Scientist: The target is GldH, a gliding motility-associated lipoprotein from Taibaiella, or possibly one domain of it. The site spans several strands and nearby loops.

The target sequence is: MKLRTLTLFCLLLAAASCGIKSPYYQKQEGIPKAAWKSSFQPEFSINITDTVSPYAFYFLVRHDEAYPNANLWIRLNVKGPGDSTFRHMSRAEIGLADAEGKWLGRGMGGIWEHKVALAPAMAPQFKKPGVYHIRIEQIMREDPLPSVLNVGLNIERRAE

The starting minibinder, 63 residues long, is: GYKVALKPSSDGEEYLLIVYDIEEHESVTVPFEKSETREEQINKLRETFEDEEDVEEFKQFLQ

Structure prediction before any mutation:
């Protein structure tokens, strides 16, 4: 009597496709006095062991109703494993409001939260295992940039 | 569903496509230049969105 094990494997693979989505990394930092100076670059340290899976990067921002712009220009500055210096990623323009000035994020109590995907050139590629240090820089003309409460990163590991 | 917004630049030569996913509470901002060909703009959508159904939906907003 020969038993087939291939059927059990197929069932396990199907179950994996229904998994709960959770971030690989998520953290936010408070902006002192809700006044974001360009010299204040919150830093996030992330340990990477998987260099094969693709990652999706999201910029996180919380702001109040008085935020004066429909957009926010940022840049990630990254120091990878074994590097001695930070390097600039491409600048990212973050759209926060529609053409009518309505906020596109989640609003509660006069505070708006946004989770905004970054294009590949705006974020590091995790090609080497180890610790990555990532700083978020605001690059608006306003300095300090008012009404920004928190900024952060959400990083999701994608299945192929 | 999605909320889709277009935001022209001050000089009128560029625009932003902002796509907000209502269910996931996440967005993406895709910059375009009006000097880009339609095929270049469609390729930028394909580089941004994994699903061709989404690319087909958002093509209608290209300028």
């Amino acid at each position: 009597m020969k038993l087939r094990t291939l059927t059990l494997f197929c069932l396990l693979l199907a179950a994996a496709s229904c998994g709960i989505k959770s971030p690989y990394y998520q953290k936010q930092e408070g902006i002192p006095k809700a006044a974001w100076k360009s010299s204040f670059q919150p830093e996030f340290s992330i340990n990477i062991t998987d260099t094969v899976s693709p990652y999706a990067f999201y910029f996180l921002v919380r702001h109040d109703e008085a935020y004066p712009n429909a957009n926010l220009w940022i840049r990630l500055n990254v120091k990878g494993p074994g590097d001695s210096t930070f390097r600039h990623m491409s600048r990212a323009e973050i759209g926060l409001a529609d053409a009518e000035g309505k906020w596109l994020g989640r609003g509660m109590g006069g505070i708006w939260e946004h989770k905004v995907a970054l294009a590949p050139a705006m974020a590091p590629q995790f090609k080497k295992p180890g610790v990555y240090h990532i700083r978020i820089e605001q690059i608006m003309r306003e300095d300090p940039l008012p009404s920004v409460l928190n900024v952060g990163l959400n990083i999701e590991r994608r299945a192929e | 569903g999605y909320k889709v917004a277009l935001k022209p630049s001050s000089d009128g030569e560029e625009y932003l496509l902002i796509v907000y996913d209502i269910e996931e509470h996440e967005s993406v901002t895709v910059p375009f230049e009006k000097s880009e060909t339609r095929e270049e703009q469609i390729n930028k959508l394909r580089e941004t969105f994994e699903d061709e159904e989404d690319v087909e939906e958002f093509k209608q907003f290209l300028q």

Colleague: Every structure and binding outcome here is computed, with nothing measured. Changes are always in the binder, and the best design so far is the baseline.

Scientist: Take glycine in place of Leu16 and arginine in place of Glu26. On the target, Leu16 rests against Glu93, while Glu26 hydrogen-bonds to Tyr58 and forms salt bridges with Lys21 and Lys115. What happens to predicted affinity?

Colleague: It falls, and no reliable pose emerges. Arginine may repel those lysines, while glycine loses packing and suits strands poorly. Either could be responsible.

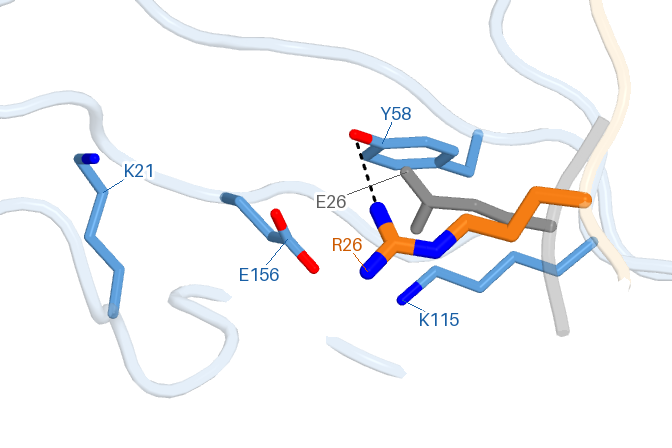
Arginine (orange) in place of Glu26 (gray), with target Lys21, Tyr58, Lys115 and Glu156 (blue). The close-ups each come from a single predicted structure, whose polar contacts are dashed; the text counts only contacts that most of the models share.

Scientist: Ile18 lies against the target's Gly95 and Leu104. Does binding survive serine in place of Ile18, with tyrosine in place of the salt-bridging Glu26?

Colleague: No, it is predicted to weaken sharply, with no dependable placement. Losing both hydrophobic contact and charge pairing could explain that.

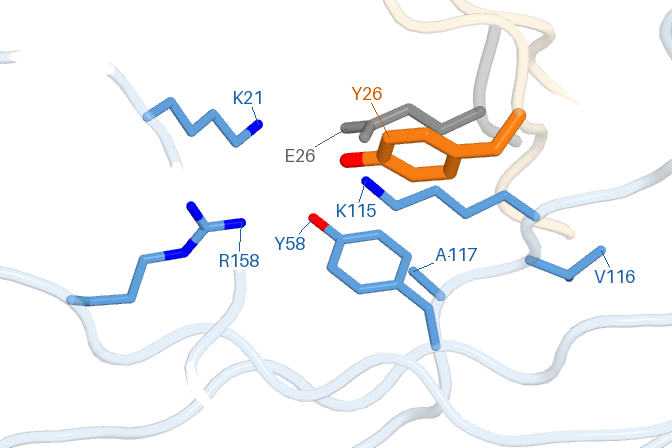
Tyrosine in place of Glu26, overlaid on the earlier pose, with target Lys21, Tyr58 and Lys115.

Scientist: Is a variant with glycine in place of Leu16 and alanine in place of Val28 predicted to bind more strongly? Val28 touches the target's Ala117.

Colleague: No, it appears to bind far more weakly, and its position is uncertain. Both changes trim strand side chains, probably costing packing and sheet stability.

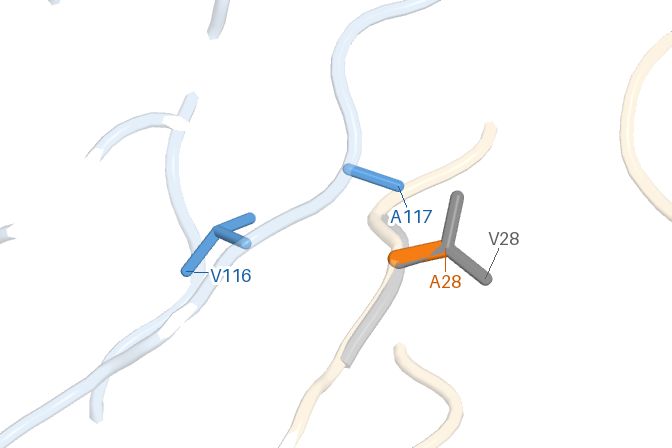
Alanine in place of Val28, with target Val116 and Ala117.

Scientist: How does predicted affinity respond to aspartate in place of Glu26 and leucine in place of Val28, which face the target's lysines and Ala117 respectively?

Colleague: It drops steeply, leaving no trustworthy pose. Charge and hydrophobicity are preserved, so reach or shape may matter, though I cannot say at which position.

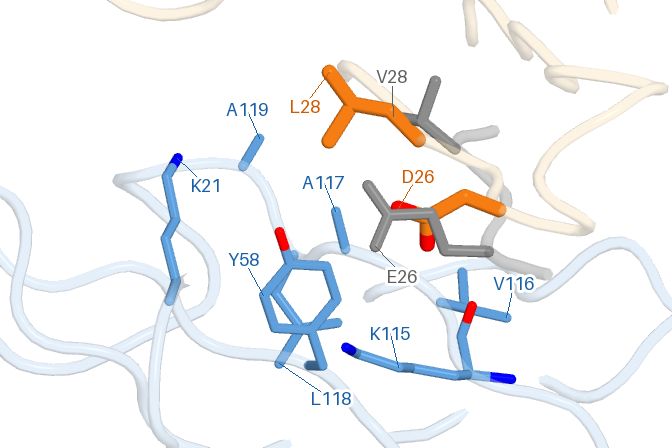
Aspartate in place of Glu26 and leucine in place of Val28, with target Lys21, Lys115 and Ala117.

Scientist: Ala5 and Leu16 sit against the target's Asp98 and Glu93. Does binding withstand phenylalanine in place of Ala5 and tyrosine in place of Leu16?

Colleague: No, the model has it weakening and cannot place the binder reliably. One or both rings may fit poorly.

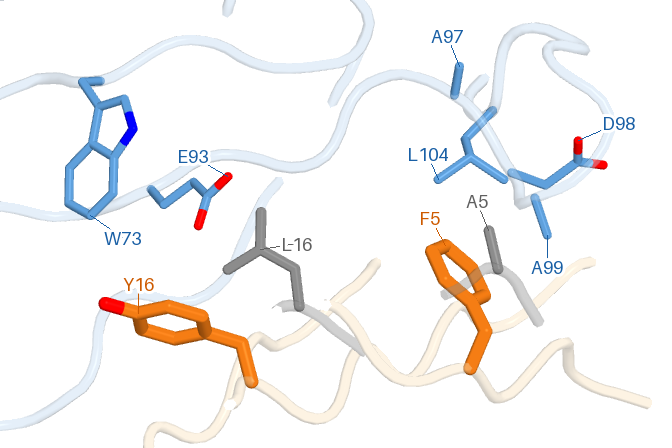
Phenylalanine in place of Ala5 and tyrosine in place of Leu16, with target Trp73, Glu93 and Asp98.

Scientist: Should phenylalanine in place of Ile18, with glutamine in place of His25, bind more strongly? The originals meet the target's Gly95 and Leu104, and its Arg106, respectively.

Colleague: No, predicted binding is much weaker, without a convincing pose. Phenylalanine may crowd the interface, or histidine's packing may be missed.

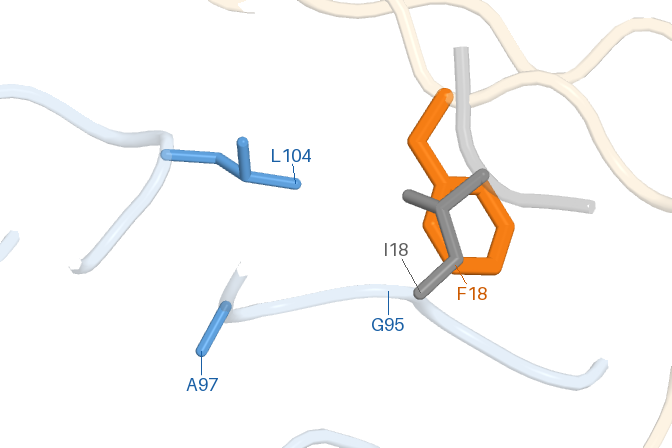
Phenylalanine in place of Ile18, with target Gly95, Ala97 and Leu104.

Scientist: What does tyrosine in place of Ile18, alone at that same patch, do to predicted affinity?

Colleague: It lowers it, and the pose is unresolved. With serine and phenylalanine also appearing in weaker variants, I infer that isoleucine's size and branching suit the surface over the target's Gly95.

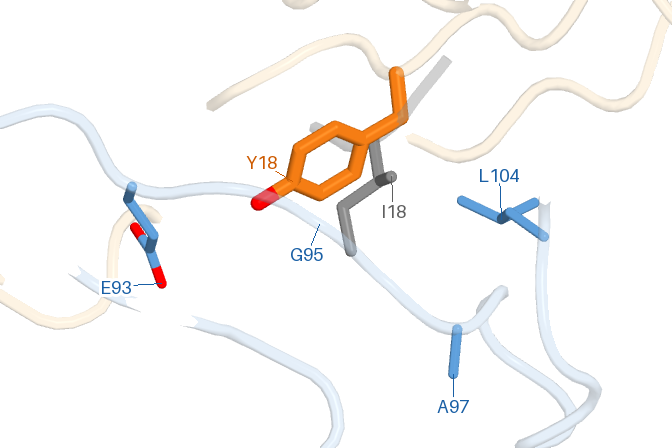
Tyrosine in place of Ile18, with target Glu93, Gly95, Ala97 and Leu104.

Scientist: Tyr20 covers the target's Leu104 and Gly105. Does binding hold with serine in place of Tyr20?

Colleague: No, it is expected to weaken greatly, and no credible pose remains. A broad ring can lie flat against glycine's exposed backbone and the neighboring leucine, which serine is probably too small to do. The starting design remains the baseline.

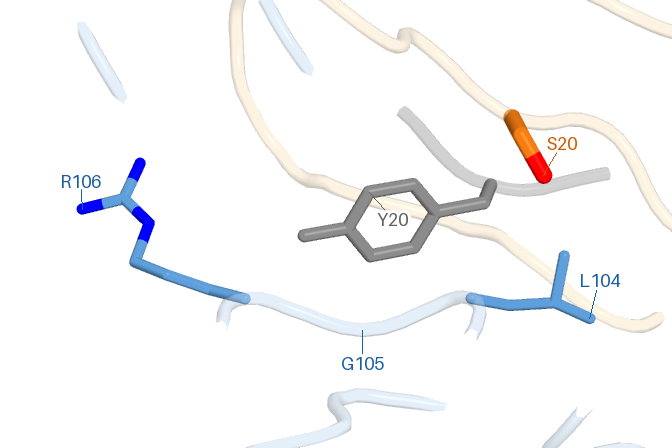
Serine in place of Tyr20, with target Leu104, Gly105 and Arg106.

Scientist: Lys3 has no consistent target contact. Is the variant with arginine in place of Lys3 predicted to bind more strongly?

Colleague: Yes, and it becomes the baseline. On the target, the arginine forms a salt bridge with Asp98, hydrogen-bonds to the Trp103 backbone and packs against Leu104, despite the like charge of Lys102 nearby. Its branched, flat tip probably bridges partners that lysine cannot. The pose also shifts, bringing binder Tyr2, Val19 and Val28 against target Met1.

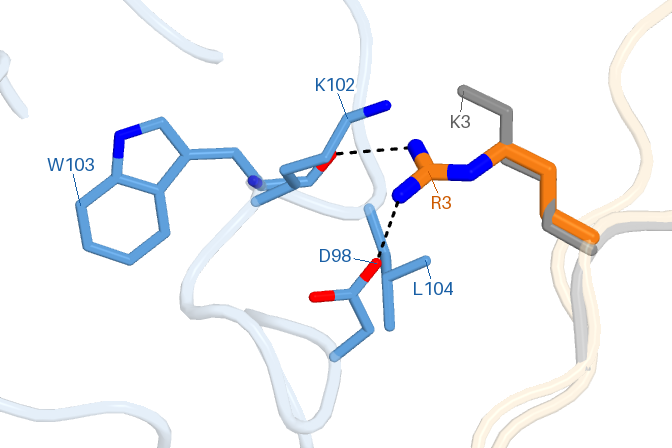
Arginine in place of Lys3, with target Asp98, Lys102, Trp103 and Leu104.

Scientist: What about predicted affinity with proline in place of Ala5, beside the target's Asp98?

Colleague: It falls. Proline makes no lasting contact, and the binder moves, losing that packing on target Met1 while its Val28 meets target Leu6. Lacking a backbone NH, proline may distort the first strand.

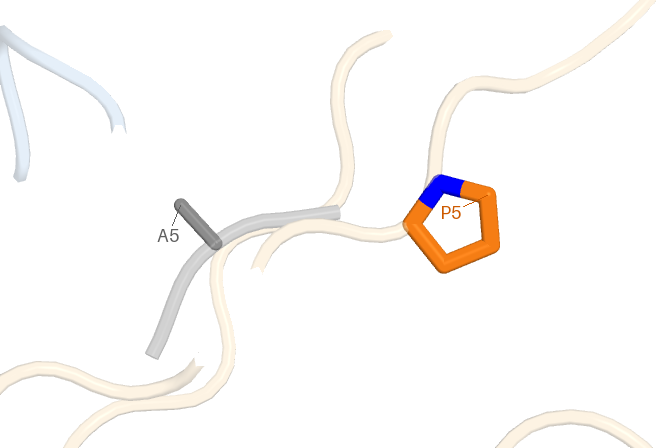
Proline in place of Ala5, with the old binder overlaid on the new pose.

Scientist: Neither Pro8 nor Tyr15 regularly touches the target. Does binding survive aspartate in place of Pro8 and glutamate in place of Tyr15?

Colleague: Yes, and it is predicted to improve, so both join the baseline. Neither new residue makes a steady contact, but binder Lys7 now meets target Ala99, and binder Ser10 hydrogen-bonds to target Asn71 and Trp73. The loop may settle differently, though neither change can take sole credit.

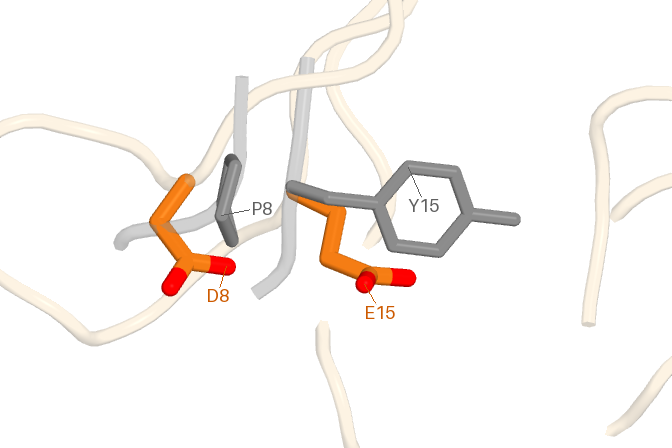
Aspartate in place of Pro8 and glutamate in place of Tyr15.

Scientist: Ser10 hydrogen-bonds to the target's Asn71, Trp73 and Glu93. Does lysine in place of Ser10 give stronger predicted binding?

Colleague: No, far weaker. The pose shifts, the lysine only grazes target Lys21, and binder Lys7 loses target Ala97, Asp98 and Ala99. That pocket seems to need a small hydroxyl more than a long, positive partner for Glu93.

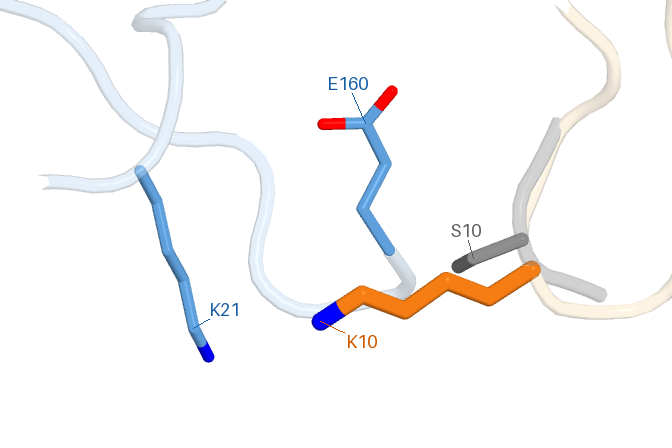
Lysine in place of Ser10, with the old binder overlaid on the new pose and target Lys21 and Glu160.

Scientist: Glu24 just brushes the target's Met1, and Lys59 has no stable contact. Where does predicted affinity go with lysine in place of Glu24 and glutamate in place of Lys59?

Colleague: It rises, and both carry forward. Lys24 hydrogen-bonds to the backbone of target Met1, while Glu59 still has no regular partner. That bond may help, but the changes are never separated.

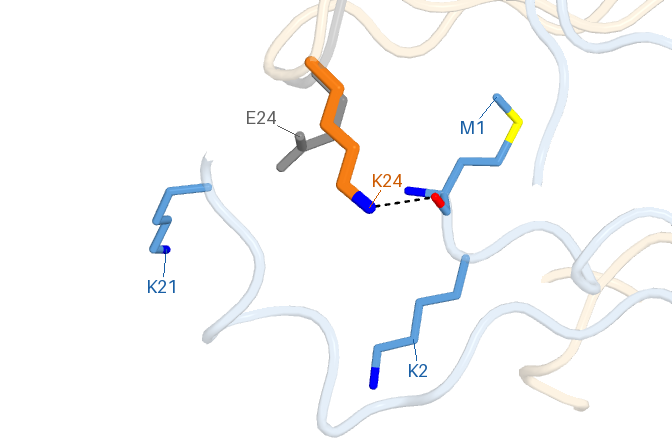
Lysine in place of Glu24, with target Met1, Lys2 and Lys21.

Scientist: Arg3 bridges the target's Asp98 and Trp103, and Ser27 pairs backbones with its Lys115 and Ala117. Does binding stay intact with valine in place of Arg3 and isoleucine in place of Ser27?

Colleague: No, modelled binding weakens drastically, and the pose is uncertain. Valine cannot supply arginine's polar bonds, and isoleucine may crowd the paired strands.

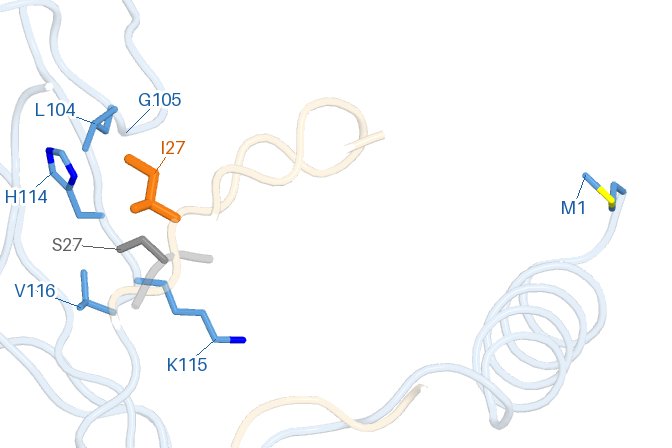
Isoleucine in place of Ser27, with target Leu104, His114, Lys115 and Val116.

Scientist: Consider glutamine in place of Arg3, the partner of target Asp98, with arginine in place of Glu50, which pairs backbones with target Lys2 and packs on target Arg4. Is stronger binding predicted?

Colleague: No, it appears much weaker, in a different pose. Gln3 instead hydrogen-bonds to the backbones of target Ala117 and Ala119 and touches target Leu118, while Arg50 finds no consistent partner. The lost salt bridge, or repulsion from target Lys2 and Arg4, could contribute.

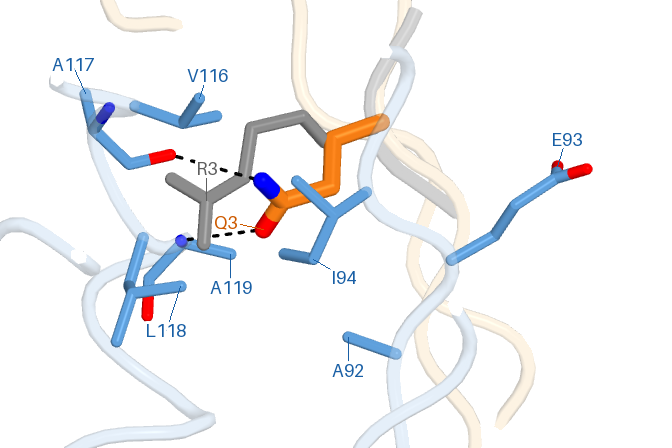
Glutamine in place of Arg3, with the old binder overlaid on the new pose and target Ala117, Leu118 and Ala119.

Scientist: How does predicted affinity change with valine in place of Ser27 and proline in place of Val28? Ser27 makes that strand pairing, and Val28 now touches the target's Met1, Leu3 and Ala117.

Colleague: It falls heavily, with no reliable pose. Proline probably disrupts the strand, though valine's branching may also interfere.

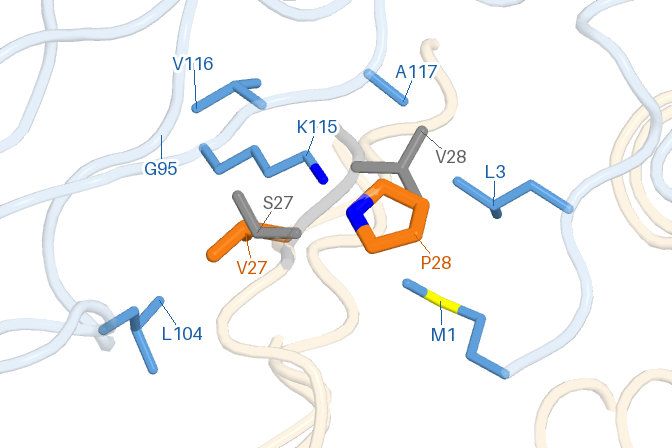
Valine in place of Ser27 and proline in place of Val28, overlaid on the earlier pose, with target Met1, Leu3, Lys115 and Ala117.

Scientist: Which design comes out best?

Colleague: The one carrying Arg3, Asp8, Glu15, Lys24 and Glu59. It has a confidently modelled interface and far stronger predicted binding than the start.

Its sequence is: GYRVALKDSSDGEEELLIVYDIEKHESVTVPFEKSETREEQINKLRETFEDEEDVEEFEQFLQ

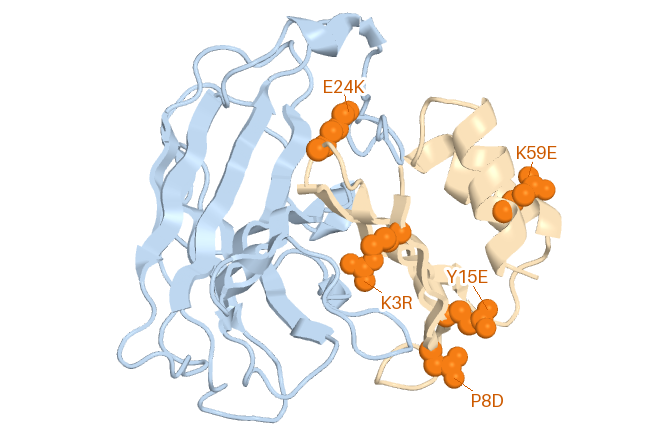
The final complex, with the target pale blue, the binder pale orange and side chains differing from the start as orange spheres.

Scientist: So what does this target want from a binder?

Colleague: The predictions favor arginine at binder position 3 for target Asp98 and Trp103, a small serine at 10 for target Asn71, Trp73 and Glu93, and isoleucine at 18 and tyrosine at 20 around target Leu104. Less certainly, since they change only in pairs, they favor keeping binder Leu16, Glu26 facing target Lys115, Ser27 for strand pairing and Val28 for packing. Binder Lys24 and Glu50 help hold the target's N-terminal residues in the model. They disfavor proline in the contacting strands, rings at binder position 18, a long side chain at 10 and a small one at 20.